Substitutions in an antibody Fv against a Nostoc Knr4/Smi1-like protein

The target, a Knr4/Smi1-like domain-containing protein from an unclassified Nostoc: MEFRKKFEMMTEKLQANRNVKIIKLAFNRQATEKELVMARNYANRELPTEVERFFREMNGFSMEWEHTIEAIKEDDDSDKGYINILPIQEIFRDWKNTTWFDTGDAEEYKGVLPMDFFIPEACAAFYQHPEQELQNTIYYHYFGEDLLNTRYTFLEYIDRLIEARGYFYWIHTLCNGFEENLTVEGFRRKMPLIFDDYNDHLFHPISAG

The starting Fv, heavy and light variable domains: VH: DVQLQESGPSLVKPSQTLSLTCSVTGDSISSGFWSWIRKFPGNRLEYMGFVLNKGYTRYNPSLKSRISITRDTSKNQYYLDLNSVTTEDTATYYCANLGFNYWGQGTLVTVSA VL: DIVLTQSPATLSVTPGNSVSLSCRASQSVSYFLHWYQQKSHESPRLLIKYANRLLSGIPSRFSGSGSGTDFTLSINSVETEDFGMYFCQQRNEHYKTFGGGTKLEIK

Folding the sequences together gives this model.
Amino acid sequence: MEFRKKFEMMTEKLQANRNVKIIKLAFNRQATEKELVMARNYANRELPTEVERFFREMNGFSMEWEHTIEAIKEDDDSDKGYINILPIQEIFRDWKNTTWFDTGDAEEYKGVLPMDFFIPEACAAFYQHPEQELQNTIYYHYFGEDLLNTRYTFLEYIDRLIEARGYFYWIHTLCNGFEENLTVEGFRRKMPLIFDDYNDHLFHPISAG
Amino acid sequence: DVQLQESGPSLVKPSQTLSLTCSVTGDSISSGFWSWIRKFPGNRLEYMGFVLNKGYTRYNPSLKSRISITRDTSKNQYYLDLNSVTTEDTATYYCANLGFNYWGQGTLVTVSA
Amino acid sequence: DIVLTQSPATLSVTPGNSVSLSCRASQSVSYFLHWYQQKSHESPRLLIKYANRLLSGIPSRFSGSGSGTDFTLSINSVETEDFGMYFCQQRNEHYKTFGGGTKLEIK
């Protein structure tokens, strides 16, 4: 299991890091064929190979951690990391009354399929507007407001997620227009202090095309 | 058609808790973002915070020691409690579903001895 | 904490003339800046999202521009229903703050 092993290695490094305390950690079981069929039926197509392979290895994953470095502690979510990859059969469904509402939301929010539901108000998501093709890239959604195409594939998102360890709003580093955002400034300032193997090369937006 | 309506006392004494109710019709509060905003004399608006499904909250840092936003999905209502009020908390209080362009009419709360 | 400074505090205009309202942020908010209108005895109304995206149903005489720290709301040929308060709002933090407002009034 290639993906499962990568997540295990990441969590083992976190457990060994004296600057980190893991608060919550759960590896989900493998997805069943029935659950994969439900997702394909919703999408009305085969899913990207890497997506199905990931969920066959691990049907979701959750983790919460916090850093313990007093000099930079702010006593809020900016001290923490969050990952919440949902089971595949929970991702590929109608998200009415969570990501979109009859009450005047933009039509575009109907396409949001939360995948990494890392905090209650925001997610990294697959995107498929009803009656349209599933997009091959991961979107960032702040519910009711932001909807941004990162232009990274699922595999590219997962690679970056592992390197970021799910640090609070790390996904903003992948979004055009967030370069001066306080969450990105915080990410770039704090990650090298928490993790001695931090490398900034993965964390940049792709130019809008 | 979604409607929000604030209710509660119009007068609160200093050091007491200001408690308001937002009643929502035309949609269920079991999902979405349900927030409180206030407008001070002199027209300054302040975002206070929100509650969403399962009772998760996020508050303006300047208020987080005094504020509580809760909900009762069986009544389709959500609530504001602001502790230890002073005359500086005199404002018109609005409930709103931010991101969806729906606001209540507002209710003036005066804090005075 | 990001402070939004709106100027002028009051702007008097004769209907038919055009105006520009300024919002300046203490730190960059990129394009994550919204504009609200509040008429007398009404609730605030969202006009513009993301600096320049006009919401459906808002008259085309309204427009927004700017990014980073300096933002402008423009009203071409002001109409009598346009008088009231205008607020900018940012969300380039994990919570929202508003500017102090500009009162648009008849000259």

All structures and binding effects described here were computed, and none was measured. Numbering runs sequentially along each chain. Antibody residues are marked heavy or light, and unmarked residues belong to the target.

The site was acidic and made largely of loops. In the starting model, the heavy chain lay against Asn97, Thr103, Pro120 and Phe143 and formed salt bridges with Asp77 and Glu121. The light chain met the strand residues Glu145 and Asp146 and the stretch from Asn176 to Leu182. Each design was made from the best one so far, the working design, and compared with it.

1. The outcome of light Asn92Tyr was a large gain in predicted binding. In CDR-L3, the asparagine had engaged only Asn181. The tyrosine kept the main-chain hydrogen bond to that residue, packed along Gly177, Phe178, Glu180 and Asn181, and hydrogen-bonded to the backbone of each. A long aromatic side chain with a polar tip seemed well suited to this loop, offering both a broad surface and a partner for exposed peptide groups. This became the working design.

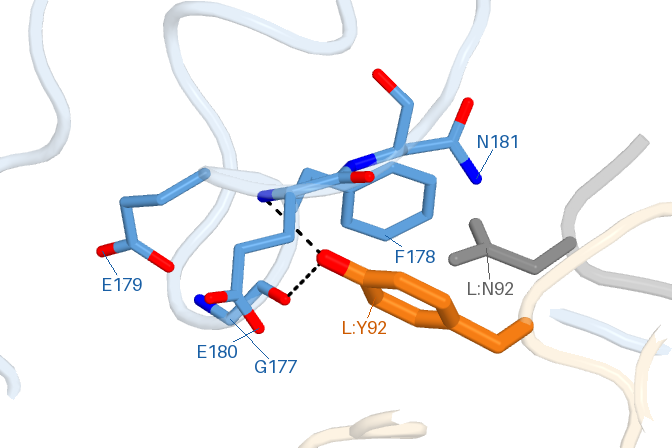
Light Asn92Tyr beside Gly177 to Asn181, with the old side chain in gray, the new one in orange and target residues in blue. Each close-up shows one of several predicted models, with close polar atoms joined by dashes; the text follows the consensus of the predictions, so the two can differ.

2. Put simply, heavy Gly32Ala/Tyr56Asp was predicted to make the Fv stick far less tightly, and no reliable complex emerged. Heavy Gly32, in CDR-H1, had only grazed Asn97 and Phe101, while heavy Tyr56, in CDR-H2, had rested on Pro120 and Glu121 and hydrogen-bonded to the latter. An aspartate there would remove the ring and bring negative charge near Glu121. That was a plausible cause, though the alanine's share could not be separated. Both were dropped.

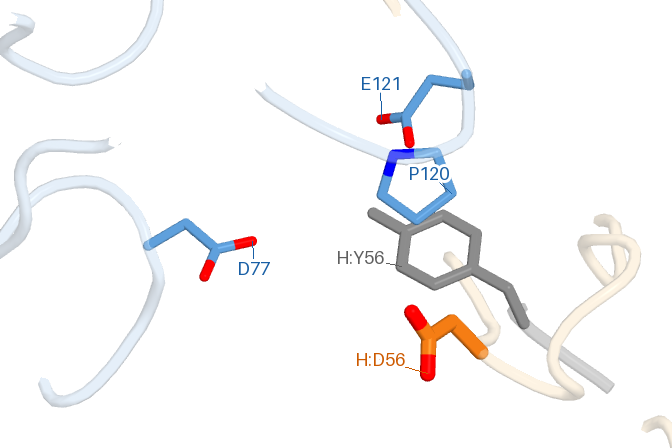
Heavy Tyr56Asp, laid onto the earlier design's pose, near Asp77, Pro120 and Glu121.

3. Heavy Leu52Arg/Gly99Phe was computed to be strongly affinity-reducing, again without a dependable pose. Heavy Leu52 had packed against Pro120, and heavy Gly99, in CDR-H3, had just brushed Gly144. A phenyl ring may not have fitted where two glycines approached each other, or arginine may have been a poor partner for the proline. Neither substitution was kept.

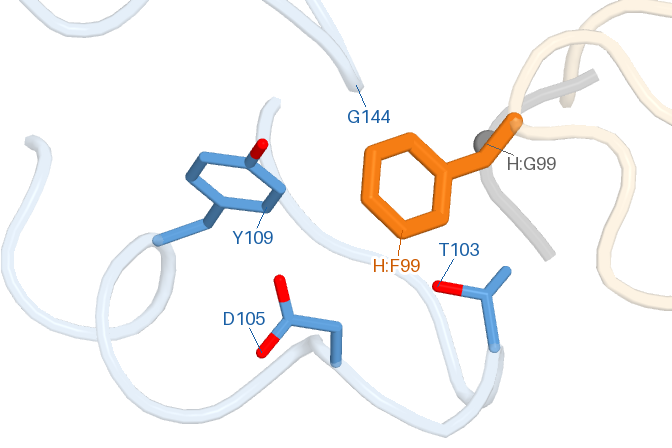
Heavy Gly99Phe with Thr103, Asp105, Tyr109 and Gly144.

4. For the heavy Tyr102Trp/light Tyr50Glu variant, the predicted strength of binding shrank. The tryptophan lay against Thr103 just as the tyrosine had. In CDR-L2, however, light Tyr50 had hydrogen-bonded to Asp146, and the glutamate put a like charge beside that carboxylate. Light Phe32 also lost its contact with Leu148. Repulsion was the likelier explanation, and new backbone hydrogen bonds to Phe178 and Glu180 evidently did not compensate. The working design stood.

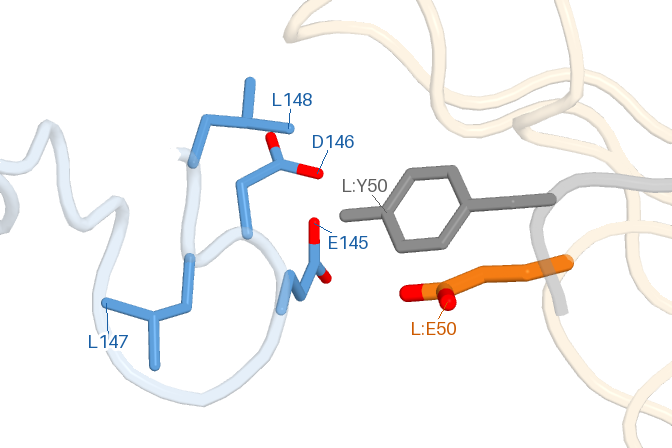
Light Tyr50Glu beside Glu145 to Leu148.

5. The outcome of heavy Gly32Asp/light Ser30Tyr was a gain in modelled binding. Where the glycine had hardly reached the target, the aspartate packed against Phe101 and hydrogen-bonded to Thr103. In CDR-L1, the tyrosine gave up the serine's hydrogen bond to the Gly177 backbone but covered both Asn176 and Gly177. Heavy Asn53 and heavy Asn101 also picked up bonds to the backbone of Asn97 and Thr103, respectively. Either substitution could have supplied the gain, and both were carried forward. Since aspartate fitted at heavy 32, the alanine's size was unlikely to explain design 2.

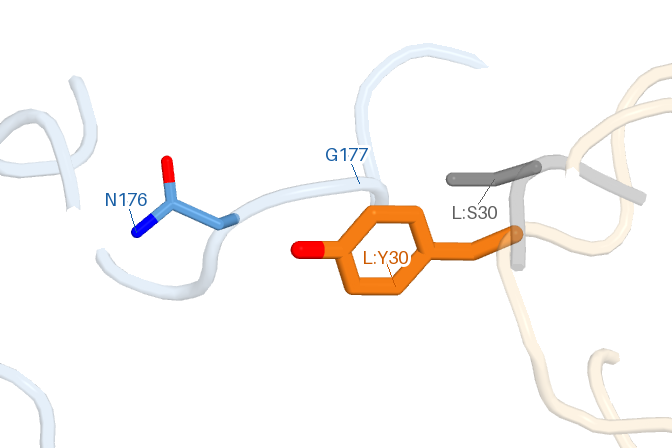
Light Ser30Tyr next to Asn176 and Gly177.

6. Light Tyr30Phe/Glu93Arg was expected to make the Fv stick much less tightly, and its placement on the target became uncertain. Light Tyr30 had contributed packing on Asn176 and Gly177, which phenylalanine should in principle preserve. Light Glu93 had lain against Leu182 and hydrogen-bonded to its backbone. Suspicion therefore fell more on the charge reversal, since arginine cannot accept a hydrogen bond as a carboxylate does, but this remained an inference. The pair was set aside.

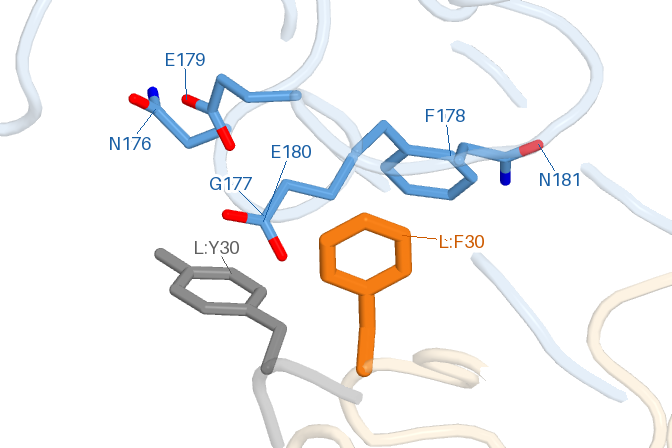
Light Tyr30Phe with the loop from Asn176 to Asn181.

7. Heavy Tyr56Phe/light Tyr31Arg was predicted to be sharply affinity-reducing and yielded no trustworthy complex. By this stage heavy Tyr56 simply packed on Pro120, and light Tyr31 made only glancing contact with Leu148. These contacts did not explain so large a loss from removing a hydroxyl and replacing a peripheral ring. The working design was unchanged.

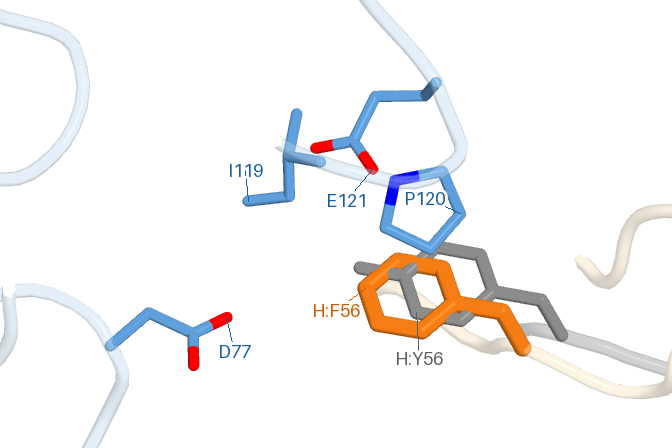
Heavy Tyr56Phe near Asp77, Ile119, Pro120 and Glu121.

8. For the heavy Ser31Ala variant, the computed strength of binding persisted. Serine and alanine alike only skimmed Asn97, Phe101 and Thr103, so the hydroxyl at this CDR-H1 position appeared to contribute little. With nothing gained, the serine stayed.

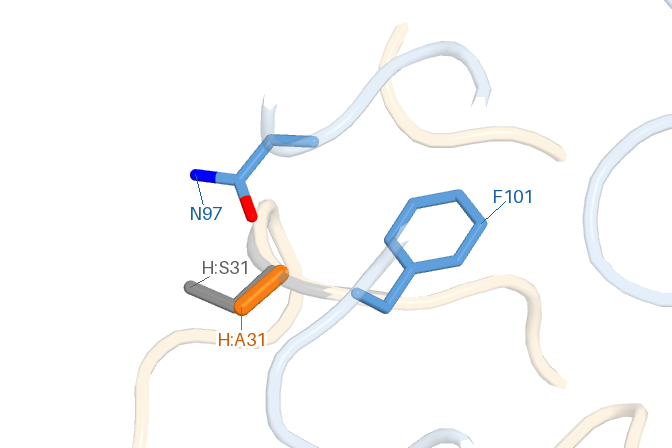
Heavy Ser31Ala near Asn97 and Phe101.

9. The outcome of light Tyr30Ser/Tyr92Phe was a large loss of predicted binding. The serine recovered its bond to the Gly177 backbone but left Asn176 uncovered. The phenylalanine retained the main-chain bond to Asn181 and packing on Glu180 and Asn181, yet lost the tyrosine's other hydrogen bonds and its contact with Gly177 and Phe178. This suggested that the hydroxyl anchored the ring along the loop, although the reversion at light 30 may also have cost something. Both tyrosines were retained.

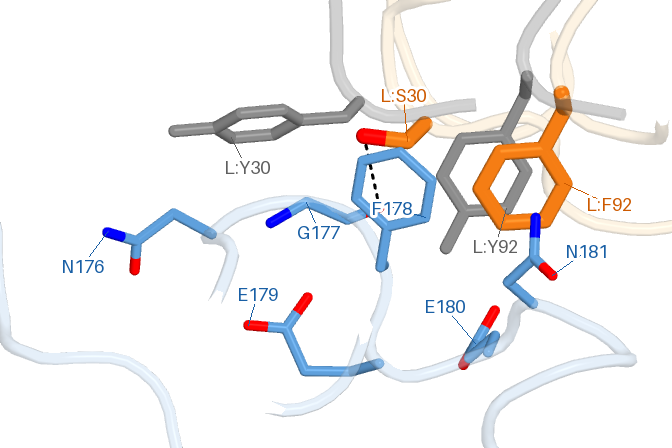
Light Tyr92Phe and light Tyr30Ser along Asn176 to Asn181.

10. Heavy Asn53Asp/Leu98His was predicted to make the Fv stick more tightly. In CDR-H3, the leucine had merely packed against Glu145. The histidine kept that contact and added hydrogen bonds to Glu145 and the Phe143 backbone, as one might expect when an imidazole replaces a hydrocarbon beside a carboxylate. In CDR-H2, the aspartate lost the asparagine's bond to the Asn97 backbone and had no stable partner, while heavy Phe50 gained contact with Glu121. The histidine was the more plausible source of the gain, but it was not tested alone. Both entered the working design.

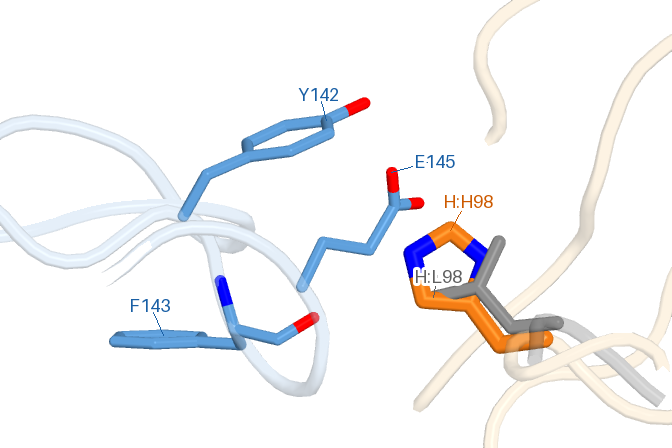
Heavy Leu98His with Tyr142, Phe143 and Glu145.

11. Light Phe32Tyr/Glu93Met was modelled as strongly affinity-reducing, with no convincing pose. Light Phe32, in CDR-L1, had nestled against Asp146, Leu148 and Phe178, where an added hydroxyl might have been crowded. Methionine at light 93 could offer packing to Leu182 but hardly replace the glutamate's backbone hydrogen bond. As in design 6, losing that glutamate accompanied a large predicted loss, though again alongside another substitution. Neither was adopted.

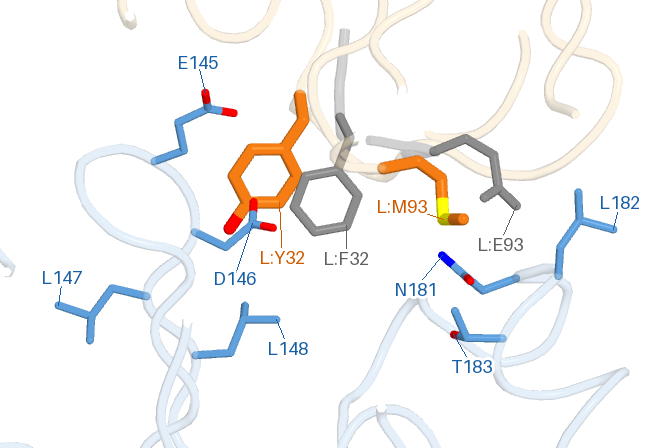
Light Phe32Tyr and light Glu93Met with Glu145 to Leu148 and Asn181 to Thr183.

12. For the heavy Phe50Val variant, the expected strength of binding held about level. The CDR-H2 phenylalanine had packed on Glu121, whereas the shorter valine made no lasting contact, and heavy Tyr56 also lost touch with Glu121. Packing on this glutamate therefore seemed to be worth little. The phenylalanine remained.

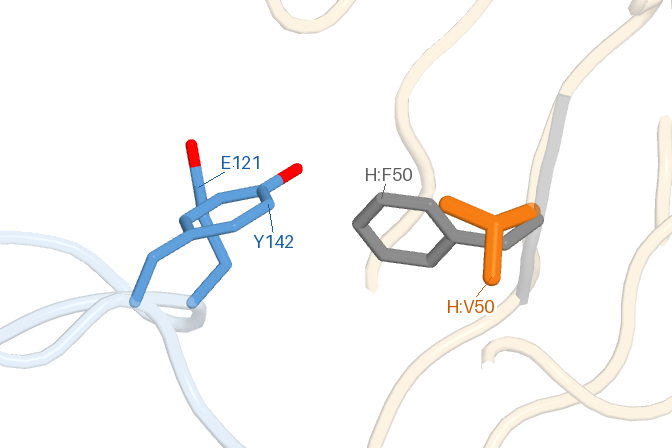
Heavy Phe50Val near Glu121 and Tyr142.

13. The outcome of light Tyr92Asn/Lys96Arg was a steep fall in predicted binding. The arginine preserved the lysine's salt bridge to Glu145, but the asparagine reduced the tyrosine's extensive hold on the loop to a hydrogen bond with Asn181. Bonds from light Gln27, light Tyr50 and light Glu93 to the target disappeared too. Because design 1 had isolated the opposite substitution at light 92, the reversion probably explained most of the loss. The working design was kept.

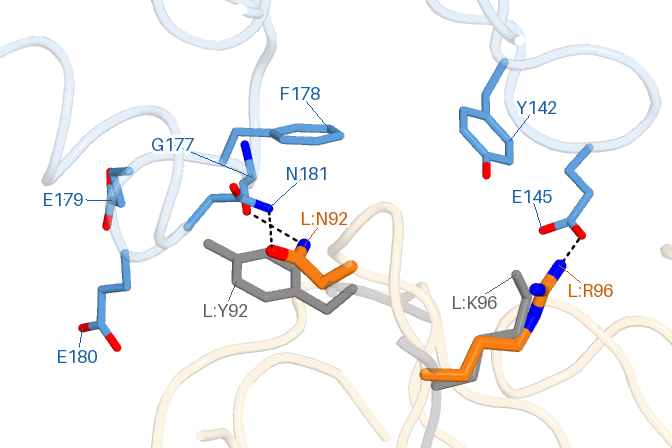
Light Tyr92Asn and light Lys96Arg with Tyr142, Glu145 and Gly177 to Asn181.

14. Heavy Phe50Leu/Arg58Lys was predicted to leave the Fv sticking about as tightly as before. Like the valine, the leucine lost steady contact with Glu121. The CDR-H2 lysine kept the arginine's packing and salt bridge with Glu121 but no longer paired with Asp77, suggesting that the Asp77 bridge was dispensable. The substitutions were not carried forward.

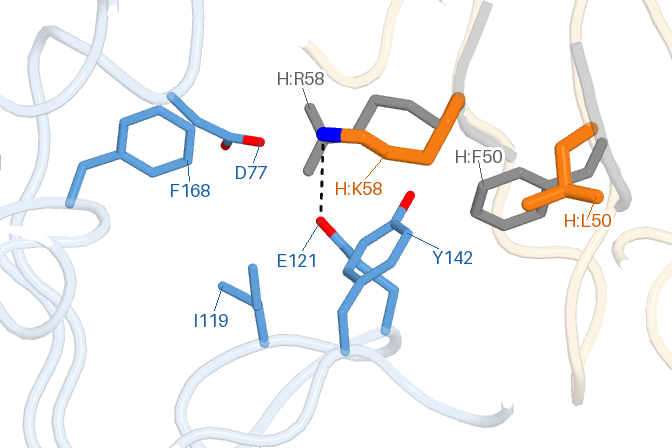
Heavy Arg58Lys and heavy Phe50Leu with Asp77, Ile119, Glu121, Tyr142 and Phe168.

The best overall was design 10, which carried heavy Gly32Asp/Asn53Asp/Leu98His and light Ser30Tyr/Asn92Tyr. It was predicted to bind far better than the starting Fv, with a confidently modelled interface.

Its sequence: VH: DVQLQESGPSLVKPSQTLSLTCSVTGDSISSDFWSWIRKFPGNRLEYMGFVLDKGYTRYNPSLKSRISITRDTSKNQYYLDLNSVTTEDTATYYCANHGFNYWGQGTLVTVSA VL: DIVLTQSPATLSVTPGNSVSLSCRASQSVYYFLHWYQQKSHESPRLLIKYANRLLSGIPSRFSGSGSGTDFTLSINSVETEDFGMYFCQQRYEHYKTFGGGTKLEIK

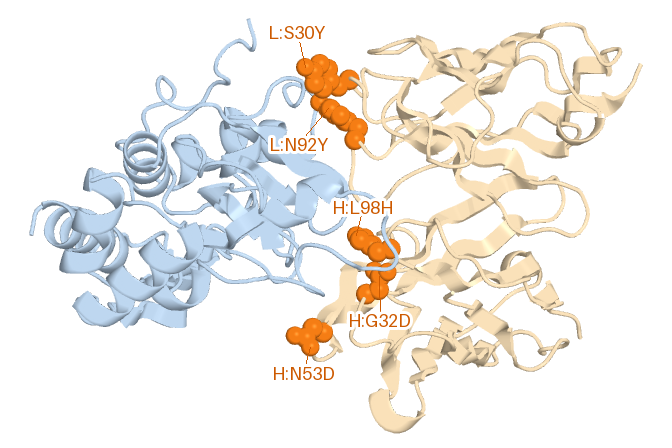
The whole final complex, with the target in pale blue, the Fv in pale orange and side chains that differ from the start as orange spheres.

The predictions most clearly favored tyrosine at light 92, with its ring along the Gly177 to Asn181 loop and its hydroxyl available to the backbone. On evidence from paired substitutions, they also favored tyrosine at light 30 over Asn176 and Gly177, aspartate at heavy 32 beside Phe101 and Thr103, and histidine at heavy 98 by Phe143 and Glu145. The acidic residues were best met by donors and positive charges: light Arg91 and light Lys96 at Glu145, light Tyr50 at Asp146, and arginine or lysine at heavy 58 for Glu121. Heavy 31 and heavy 50 tolerated the smaller side chains tried.

The predictions argued against placing a carboxylate near Asp146 or Glu121, adding bulk at heavy Gly99, or replacing heavy Leu52, heavy Tyr56, light Tyr31, light Phe32 or light Glu93. Each of these warnings came from paired substitutions, so the blame on any single position remained provisional.